Target, bacterial large ribosomal subunit protein uL22: MEAKAKLKFVRVAPRKMRKVLDLIRRKETEEALSILRFTSGRASPILQKLLRSALANAKVKENLYVAQATCDQGPTLSRWRPRSMGKANKIRKRTSHITIVLKEKQGESEVKSKKLKVKS

Starting binder, an 85-residue minibinder: SVKERIKERIMEILEIAEGVNVEDPEAYEELEELEDRLDDINYEAIKEMLDSGDEKEYKKLFKLLQRVYKKIEEMMEEYEEIQNQ

Modelled complex:
């Protein structure tokens, strides 16, 4: 089973978004949500909502992991205002298009998930 | 300690941010730079928390991070409101 959620025109720079996506990629959904709770800035609440949306689409909340976490560059949404004379104040508001795909890690064949670390 | 050094860096950023004049045309770029530095600190703090395995010891640090992020975001909004007048 595969569940995904997409969000376009997110007002967060792609480089910031990718740093956070790298933290959660290949993590179990519970661990990914935990990491996001400690991540500050605008990316965190957006990704938390998106991850929850993907979970809702799956209907199965056990043994899911973040199989894909990608960010594509979107358009620049805002421009400087020509109110000031002289230098134009260029306000760069990059946007992001985000895709999260959740998959079950319980394959009947070889389970590929790397549930690393917890060695109790 | 590592946690105290991280806290000092966060407090430095807050102090700098409080000194930014949002009416200055260059303020937005200054706030973006501060936010970038804060991102690096946030990432370091997450790594240190995960390496230590002691989430409770880092909880106050993350709350401080959130406060400084919120301050910077509010100043960016104020800057944009001024630009729209």
């Amino acid at each position: 089973m595969e569940a995904k959620a997409k969000l376009k025109f997110v007002r967060v720079a792609p480089r910031k978004m990718r740093k956070v996506l790298d933290l959660i990629r290949r993590k179990e959904t519970e661990e990914a949500l935990s990491i996001l709770r400690f991540t500050s800035g605008r990316a965190s609440p957006i990704l938390q909502k998106l991850l929850r949306s993907a979970l809702a689409n799956a209907k199965v909340k056990e043994n899911l992991y973040v199989a894909q976490a990608t960010c594509d560059q979107g358009p620049t949404l805002s421009r400087w205002r020509p109110r000031s004379m002289g230098k134009a104040n260029k306000i760069r508001k990059r946007t992001s298009h985000i895709t999260i795909v959740l998959k079950e890690k319980q394959g009947e064949s070889e389970v590929k998930s790397k549930k690393l670390k917890v060695k109790s | 300690s590592v946690k105290e050094r991280i806290k000092e860096r966060i407090m430095e950023i807050l102090e700098i941010a409080e000194g930014v004049n949002v009416e200055d045309p260059e303020a937005y770029e200054e706030l973006e730079e501060l936010e970038d530095r804060l991102d690096d600190i946030n990432y370091e703090a997450i790594k240190e928390m995960l390496d230590s395995g002691d989430e409770k010891e880092y909880k106050k640090l993350f709350k401080l991070l959130q406060r400084v992020y919120k301050k910077i975001e509010e100043m960016m909004e104020e800057y944009e409101e001024i630009q729209n007048q």

The site on the target combines a basic patch (R15, K16, K19), a hydrophobic patch (L23, I35, F38) and a loop from T39 to R42. The binder meets it with helices 2 and 3, setting acidic residues against the positive charges and nonpolar ones against the hydrophobic surface.

All structures and changes in binding here are computed, not measured. Each design makes swaps in the parent, the best binder so far, which stays in place unless a design beats it.

## Design 1

Q: Does Y28R/N84L make this binder stickier to the target?

A: No, it is predicted to be far less sticky. Binder Y28 rests against target I91 in the parent, while binder N84 has no steady partner. The variant cannot be placed reliably, so blaming the lost aromatic packing is only an inference.

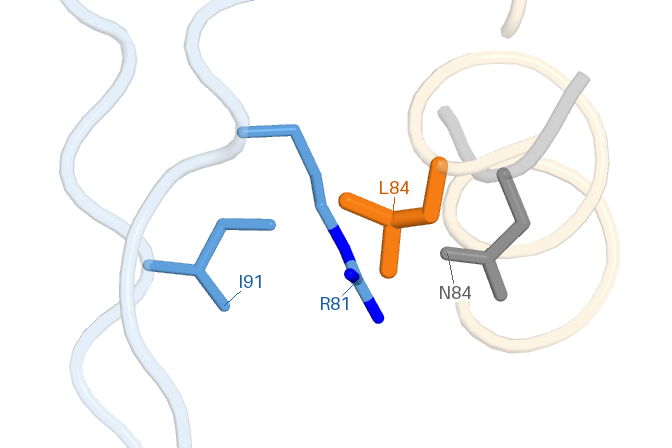
N84L overlaid on the parent's pose near target R81 and I91, with the old side chain gray, the new one orange and target residues blue. The close-ups each come from a single predicted structure, whose polar contacts are dashed; only those that persist from model to model count as bonds in the text.

## Design 2

Q: After Y43W/Y79W, does the binder attach better than before?

A: No, it is expected to attach far less well. Binder Y43 lies against target L23, and binder Y79 makes no lasting contact. No dependable pose emerges; tryptophan may be too bulky at position 43, though neither swap is tested alone.

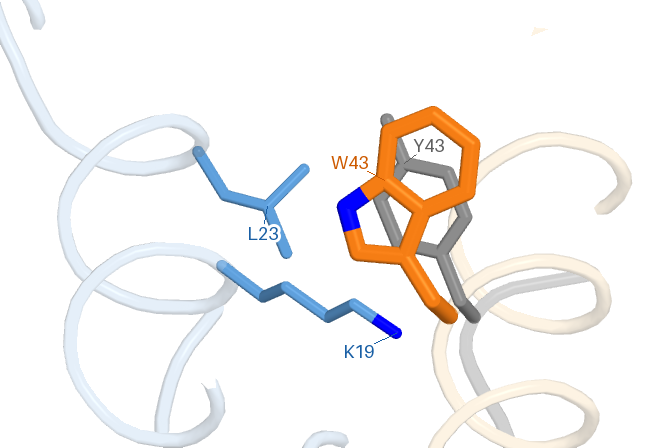
Y43W beside target K19 and L23.

## Design 3

Q: Would E26W/I46S/F62I bind less well than the parent?

A: Yes, far less well, by prediction. Binder E26 pairs with target K87, binder I46 covers target L23, F38 and T39, and binder F62 also meets F38. Removing a charge and shrinking two hydrophobic side chains plausibly explains why no clear pose remains.

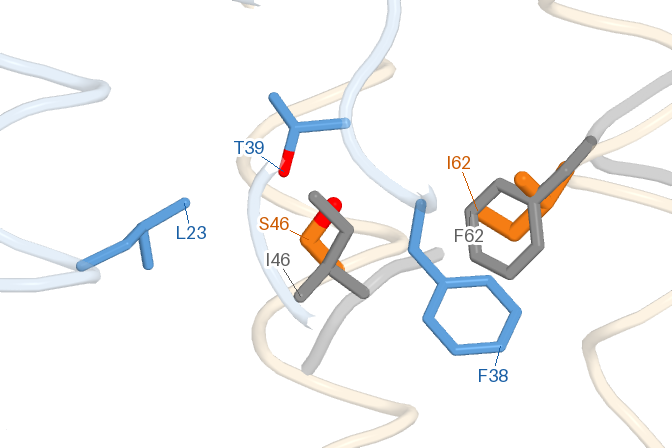
I46S and F62I with target L23, F38 and T39.

## Design 4

Q: Could P25D/E73Y weaken the interaction?

A: Unlikely; it is predicted to strengthen it. Binder E73, on helix 3, has no steady partner, whereas tyrosine lies against target R42 and hydrogen-bonds to its backbone. Binder loop residue P25 only grazes target N89, and aspartate holds no contact. Binder Y28 also gains a hydrogen bond to target K93. The new tyrosine is the likelier contributor, and both swaps pass into the new parent.

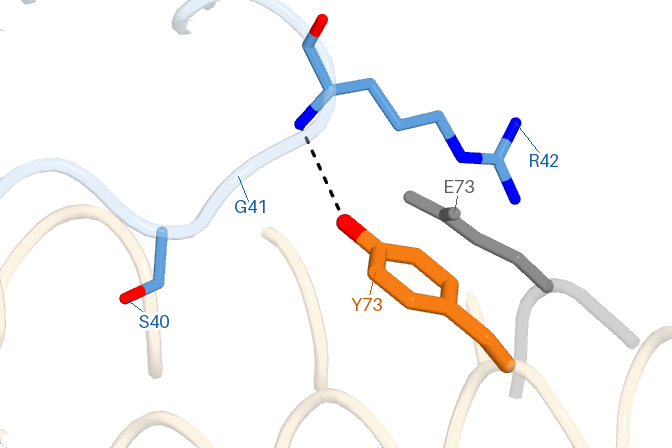
E73Y beside target S40, G41 and R42.

## Design 5

Q: How does E35M/F62Q change affinity?

A: It lowers predicted affinity sharply. In the parent, binder E35 forms salt bridges with target K16 and R42, and binder F62 meets target F38. The variant has no trustworthy pose, perhaps because methionine lacks the charge and glutamine poorly replaces an aromatic ring.

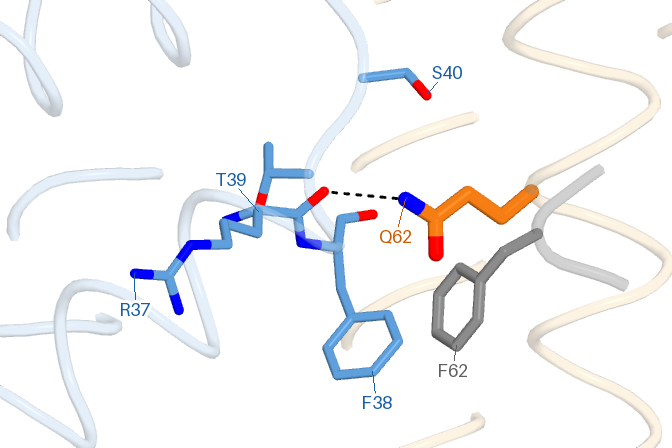
F62Q near target R37, F38, T39 and S40.

## Design 6

Q: Is Q66M/Y73E a stronger binder, a weaker binder, or no change?

A: A weaker binder, as modelled. Binder position 66 just brushes target S40 either way. Restoring glutamate at 73 gives up the packing and backbone hydrogen bond with target R42, which also loses its salt bridge to binder E35. This supports tyrosine as the useful swap in design 4.

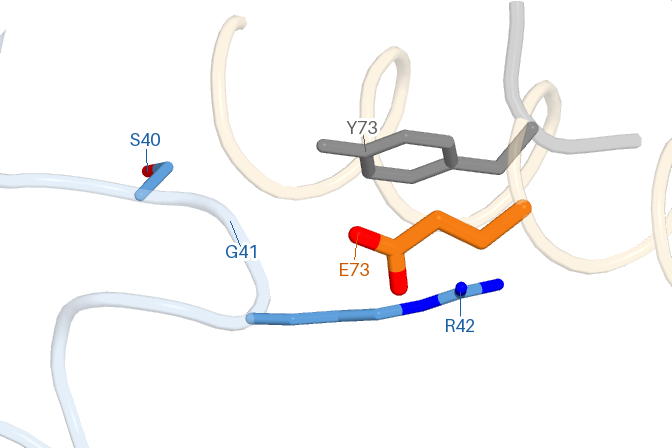
Y73E with target S40, G41 and R42.

## Design 7

Q: Does F62A/Q83M make the binder stickier?

A: No, it is computed to be less sticky. Binder A62 gains a backbone hydrogen bond to target S40 but lacks the ring that met target F38. Binder K59 now leans on F38, while binder N42 loses its bond to that residue's backbone. Binder Q83 packs against target R81, which methionine only skims. Either swap could be responsible.

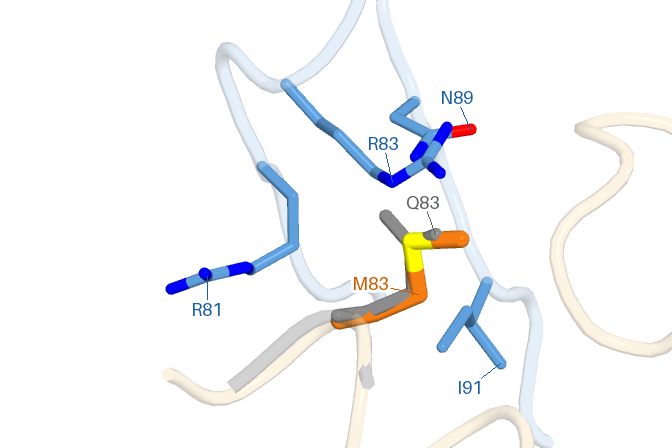
Q83M near target R81, R83, N89 and I91, with the parent overlaid on the new pose.

## Design 8

Q: After K47R/E55N, does the binder attach better?

A: No, it is predicted to attach less well. Binder K47 and E55 rest on target L23 and F38 respectively; arginine hardly reaches the first, and the shorter asparagine leaves the second. Although binder Y73 gains contact with target G41, the result suggests that charged side chains can supply useful packing through their carbon stems.

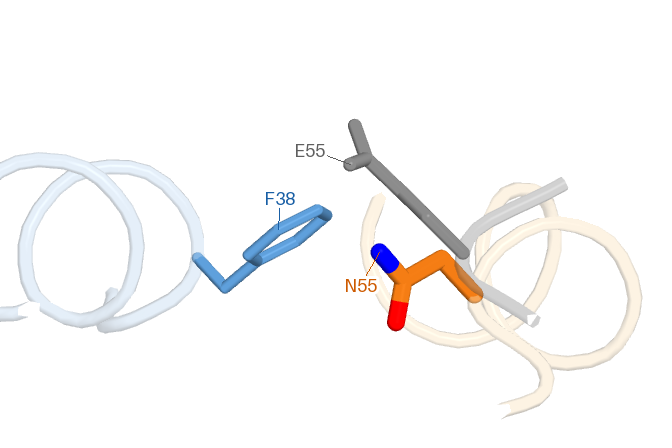
E55N beside target F38.

## Design 9

Q: Would D36Y/E55M bind less well than the parent?

A: Yes, predicted binding is far weaker. Binder position 36 trades a salt bridge with target K16 for packing against target R15, while M55 keeps the contact with target F38. The binder moves, losing contacts from its E35, N42 and Y43. The added ring seems a poor exchange for the charge.

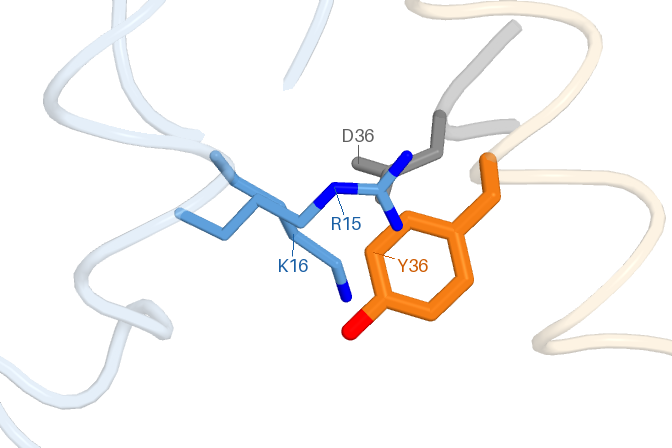
D36Y with target R15 and K16.

## Design 10

Q: Could N42Q/Y43H/E55Y weaken the interaction?

A: Unlikely; it is expected to strengthen it greatly. Binder N42 hydrogen-bonds to the backbone of target F38 and S40; the longer glutamine keeps the S40 bond and lies against target T39 and S40. Binder H43 retains target K19 and L23 but releases V20, and binder Y55 offers target F38 a ring in place of glutamate.

As the pose adjusts, binder Y73 gains target G41 and binder I46 leaves target F38. A closer fit along the loop and aromatic packing may both help, but the credit cannot be divided. All three swaps enter the new parent.

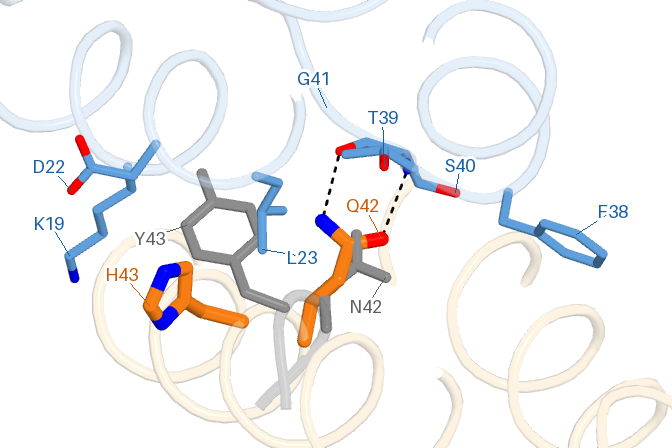
N42Q and Y43H among target K19, L23, F38, T39 and S40.

## Design 11

Q: How does D40L/I46L change affinity?

A: Computed affinity falls steeply. Binder L40 cannot keep aspartate's salt bridge to target K19, and binder L46 holds target T39 but loses L23. Binder H43 and L50 also leave target L23 and I35. New contacts with target I91 and K93 apparently cannot repay these losses.

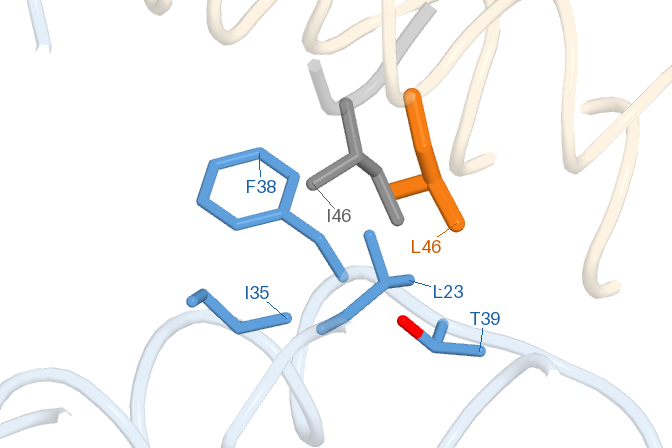
I46L among target L23, I35, F38 and T39.

## Design 12

Q: Is K47L/K59R a stronger binder, a weaker binder, or no change?

A: Essentially no change is predicted. Binder position 47 only grazes target L23 before and after, and position 59 has no steady partner. A salt bridge from binder E80 to target K93 appears as the one from binder E35 to target R42 disappears. Neither swap is kept.

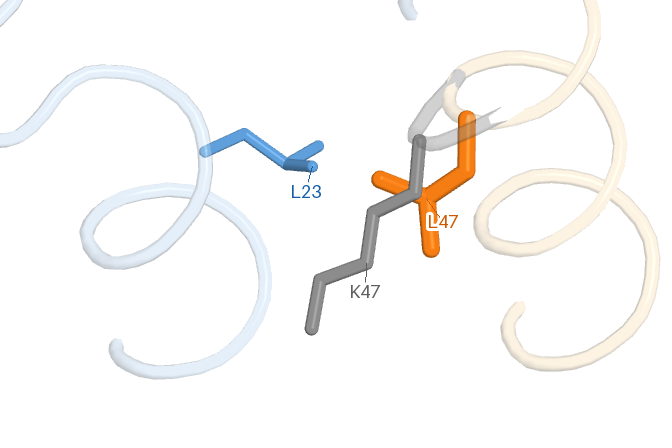
K47L beside target L23.

## Design 13

Q: Does E57A/K59R/Q66K make the binder stickier?

A: No, it is modelled as about equally sticky. Binder positions 57 and 59 hold no contact, and 66 still just brushes target S40. They seem too peripheral for these swaps to matter, and the parent stays.

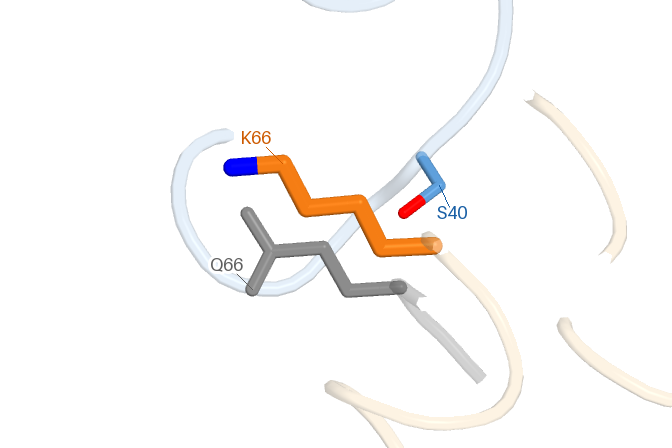
Q66K beside target S40.

## Design 14

Q: After Q42H/I46E/F62L, does the binder attach better?

A: No, it is predicted to attach much less well. Binder Q42 grips the target loop, binder I46 meets target L23 and T39, and binder F62 meets target F38. A charge at hydrophobic position 46 is a plausible cause, but there is no reliable pose to check.

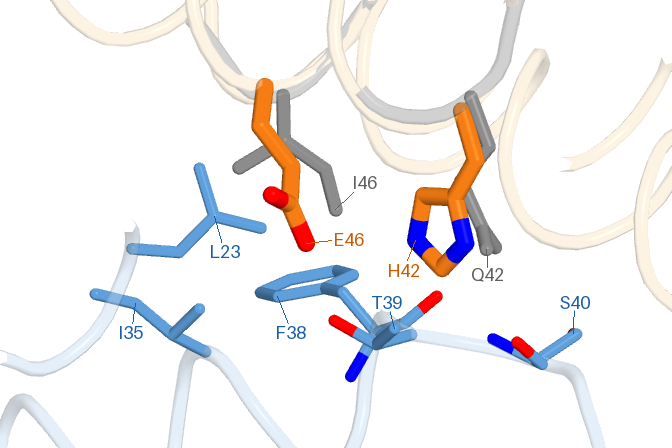
Q42H and I46E overlaid on the parent's pose near target L23, I35, F38, T39 and S40.

## Design 15

Q: Would E35G/Y73N bind less well than the parent?

A: Yes, it is expected to bind less well. Both original residues hold target R42, binder E35 by a salt bridge and Y73 by packing and a backbone hydrogen bond. Neither smaller replacement keeps a contact, the binder shifts, and its Y69 leaves target G41.

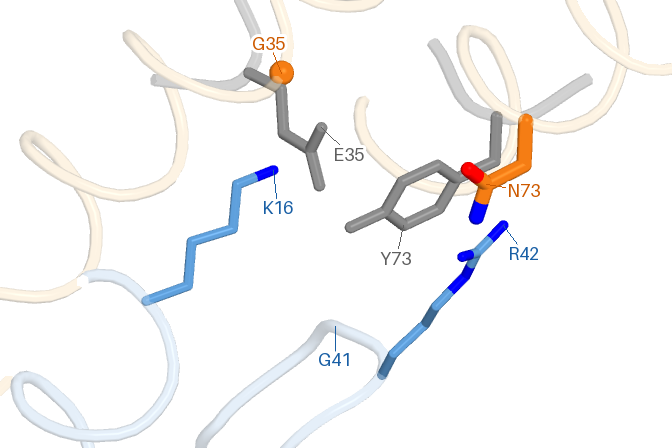
Y73N and E35G with target K16, G41 and R42.

## Design 16

Q: Could E35R/D40W/L50V weaken the interaction?

A: Yes, a large weakening is predicted. Binder E35 and D40 pair with target R42 and K19, and binder L50 touches target I35. No convincing pose results. Reversing one charge and removing another probably suits this basic surface badly, and valine may fall short of target I35.

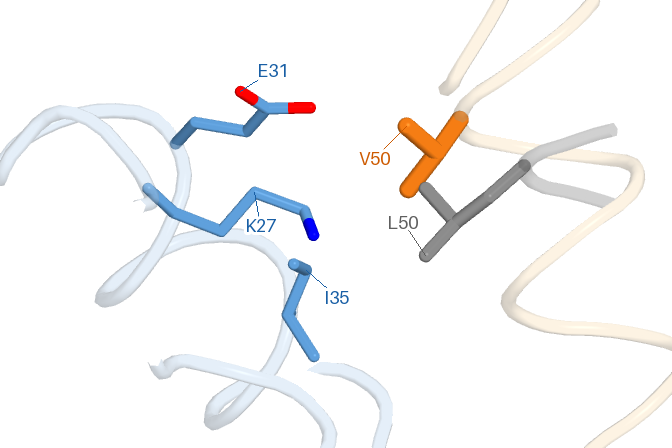
L50V near target K27, E31 and I35.

## Design 17

Q: How does E35Q/D36I change affinity?

A: It greatly lowers modelled affinity. Binder position 35 exchanges its salt bridge with target R42 for a hydrogen bond to target K16. Binder I36 loses aspartate's bridge to K16 and scarcely reaches target R15. The pose moves, breaking binder D39's bridge too, which suggests that the acids work as a group.

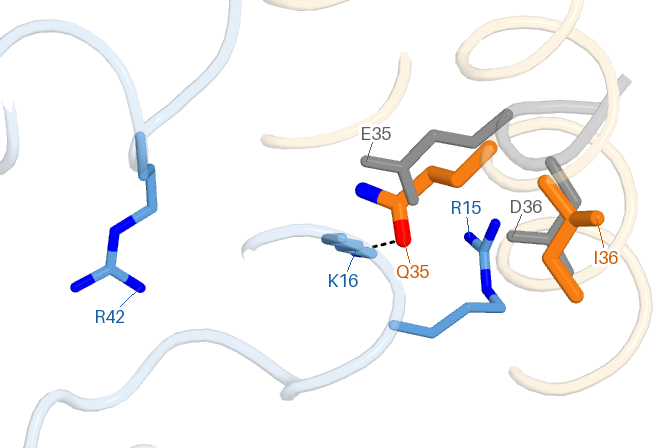
E35Q and D36I with target R15, K16 and R42.

## Design 18

Q: Is I46Y/Y69S a stronger binder, a weaker binder, or no change?

A: A far weaker binder, by prediction. Tyrosine may crowd the place where binder I46 meets target L23 and T39, while serine removes the ring that covers target S40 and G41. Without a settled pose, both explanations are tentative.

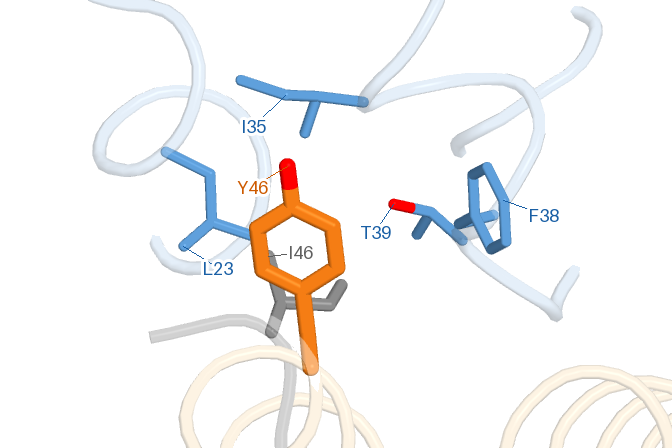
I46Y among target L23, I35, F38 and T39.

## Design 19

Q: Does E35S/Q42L/H43Y make the binder stickier?

A: No, it is predicted to be far less sticky. Serine lacks the charge that pairs with target R42, and leucine's side chain cannot hydrogen-bond to target S40. Binder H43 meets target K19 and L23, as tyrosine does in the previous parent, so the other two swaps are likelier causes, though the variant's pose is uncertain.

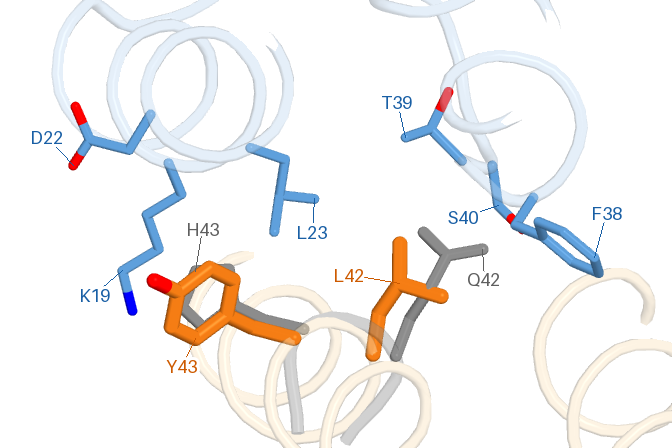
H43Y and Q42L among target K19, L23, F38, T39 and S40.

## The resulting binder

The best overall is design 10, which carries P25D/N42Q/Y43H/E55Y/E73Y and is predicted to bind far better than the start.

Its sequence: SVKERIKERIMEILEIAEGVNVEDDEAYEELEELEDRLDDIQHEAIKEMLDSGDYKEYKKLFKLLQRVYKKIYEMMEEYEEIQNQ

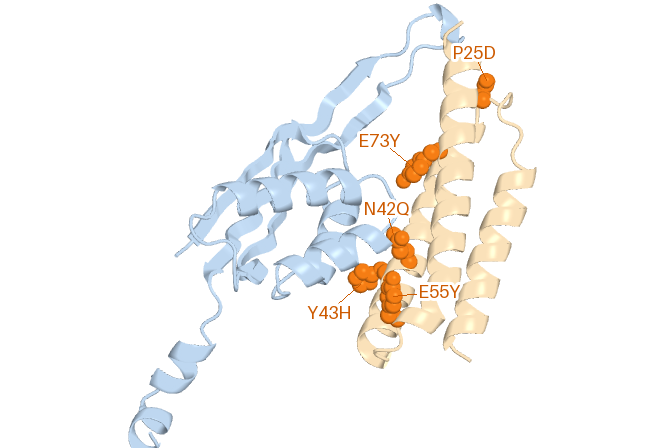
The final complex, with the target pale blue, the binder pale orange and side chains that differ from the start as orange spheres.

## What the target wants

The predictions favor a row of acids on binder helix 2: E35 for target R42, D36 and D39 for target K16, and D40 for target K19. Further along, they favor Q42, long and polar enough to pack against the target loop and bond to its backbone, and a modest ring such as H43 over target K19 and L23.

For the hydrophobic patch, they favor binder I46 at target L23, binder L50 at target I35, and binder M49, Y55 and F62 around target F38. Binder tyrosines 69 and 73 cover the target loop from S40 to R42.

They argue against removing the interface acids, shrinking the contacting aromatics on helix 3, or replacing I46, even with leucine. The swaps tried at binder positions 57 and 59 make little difference. Because every design combines swaps, each single-residue preference remains an inference.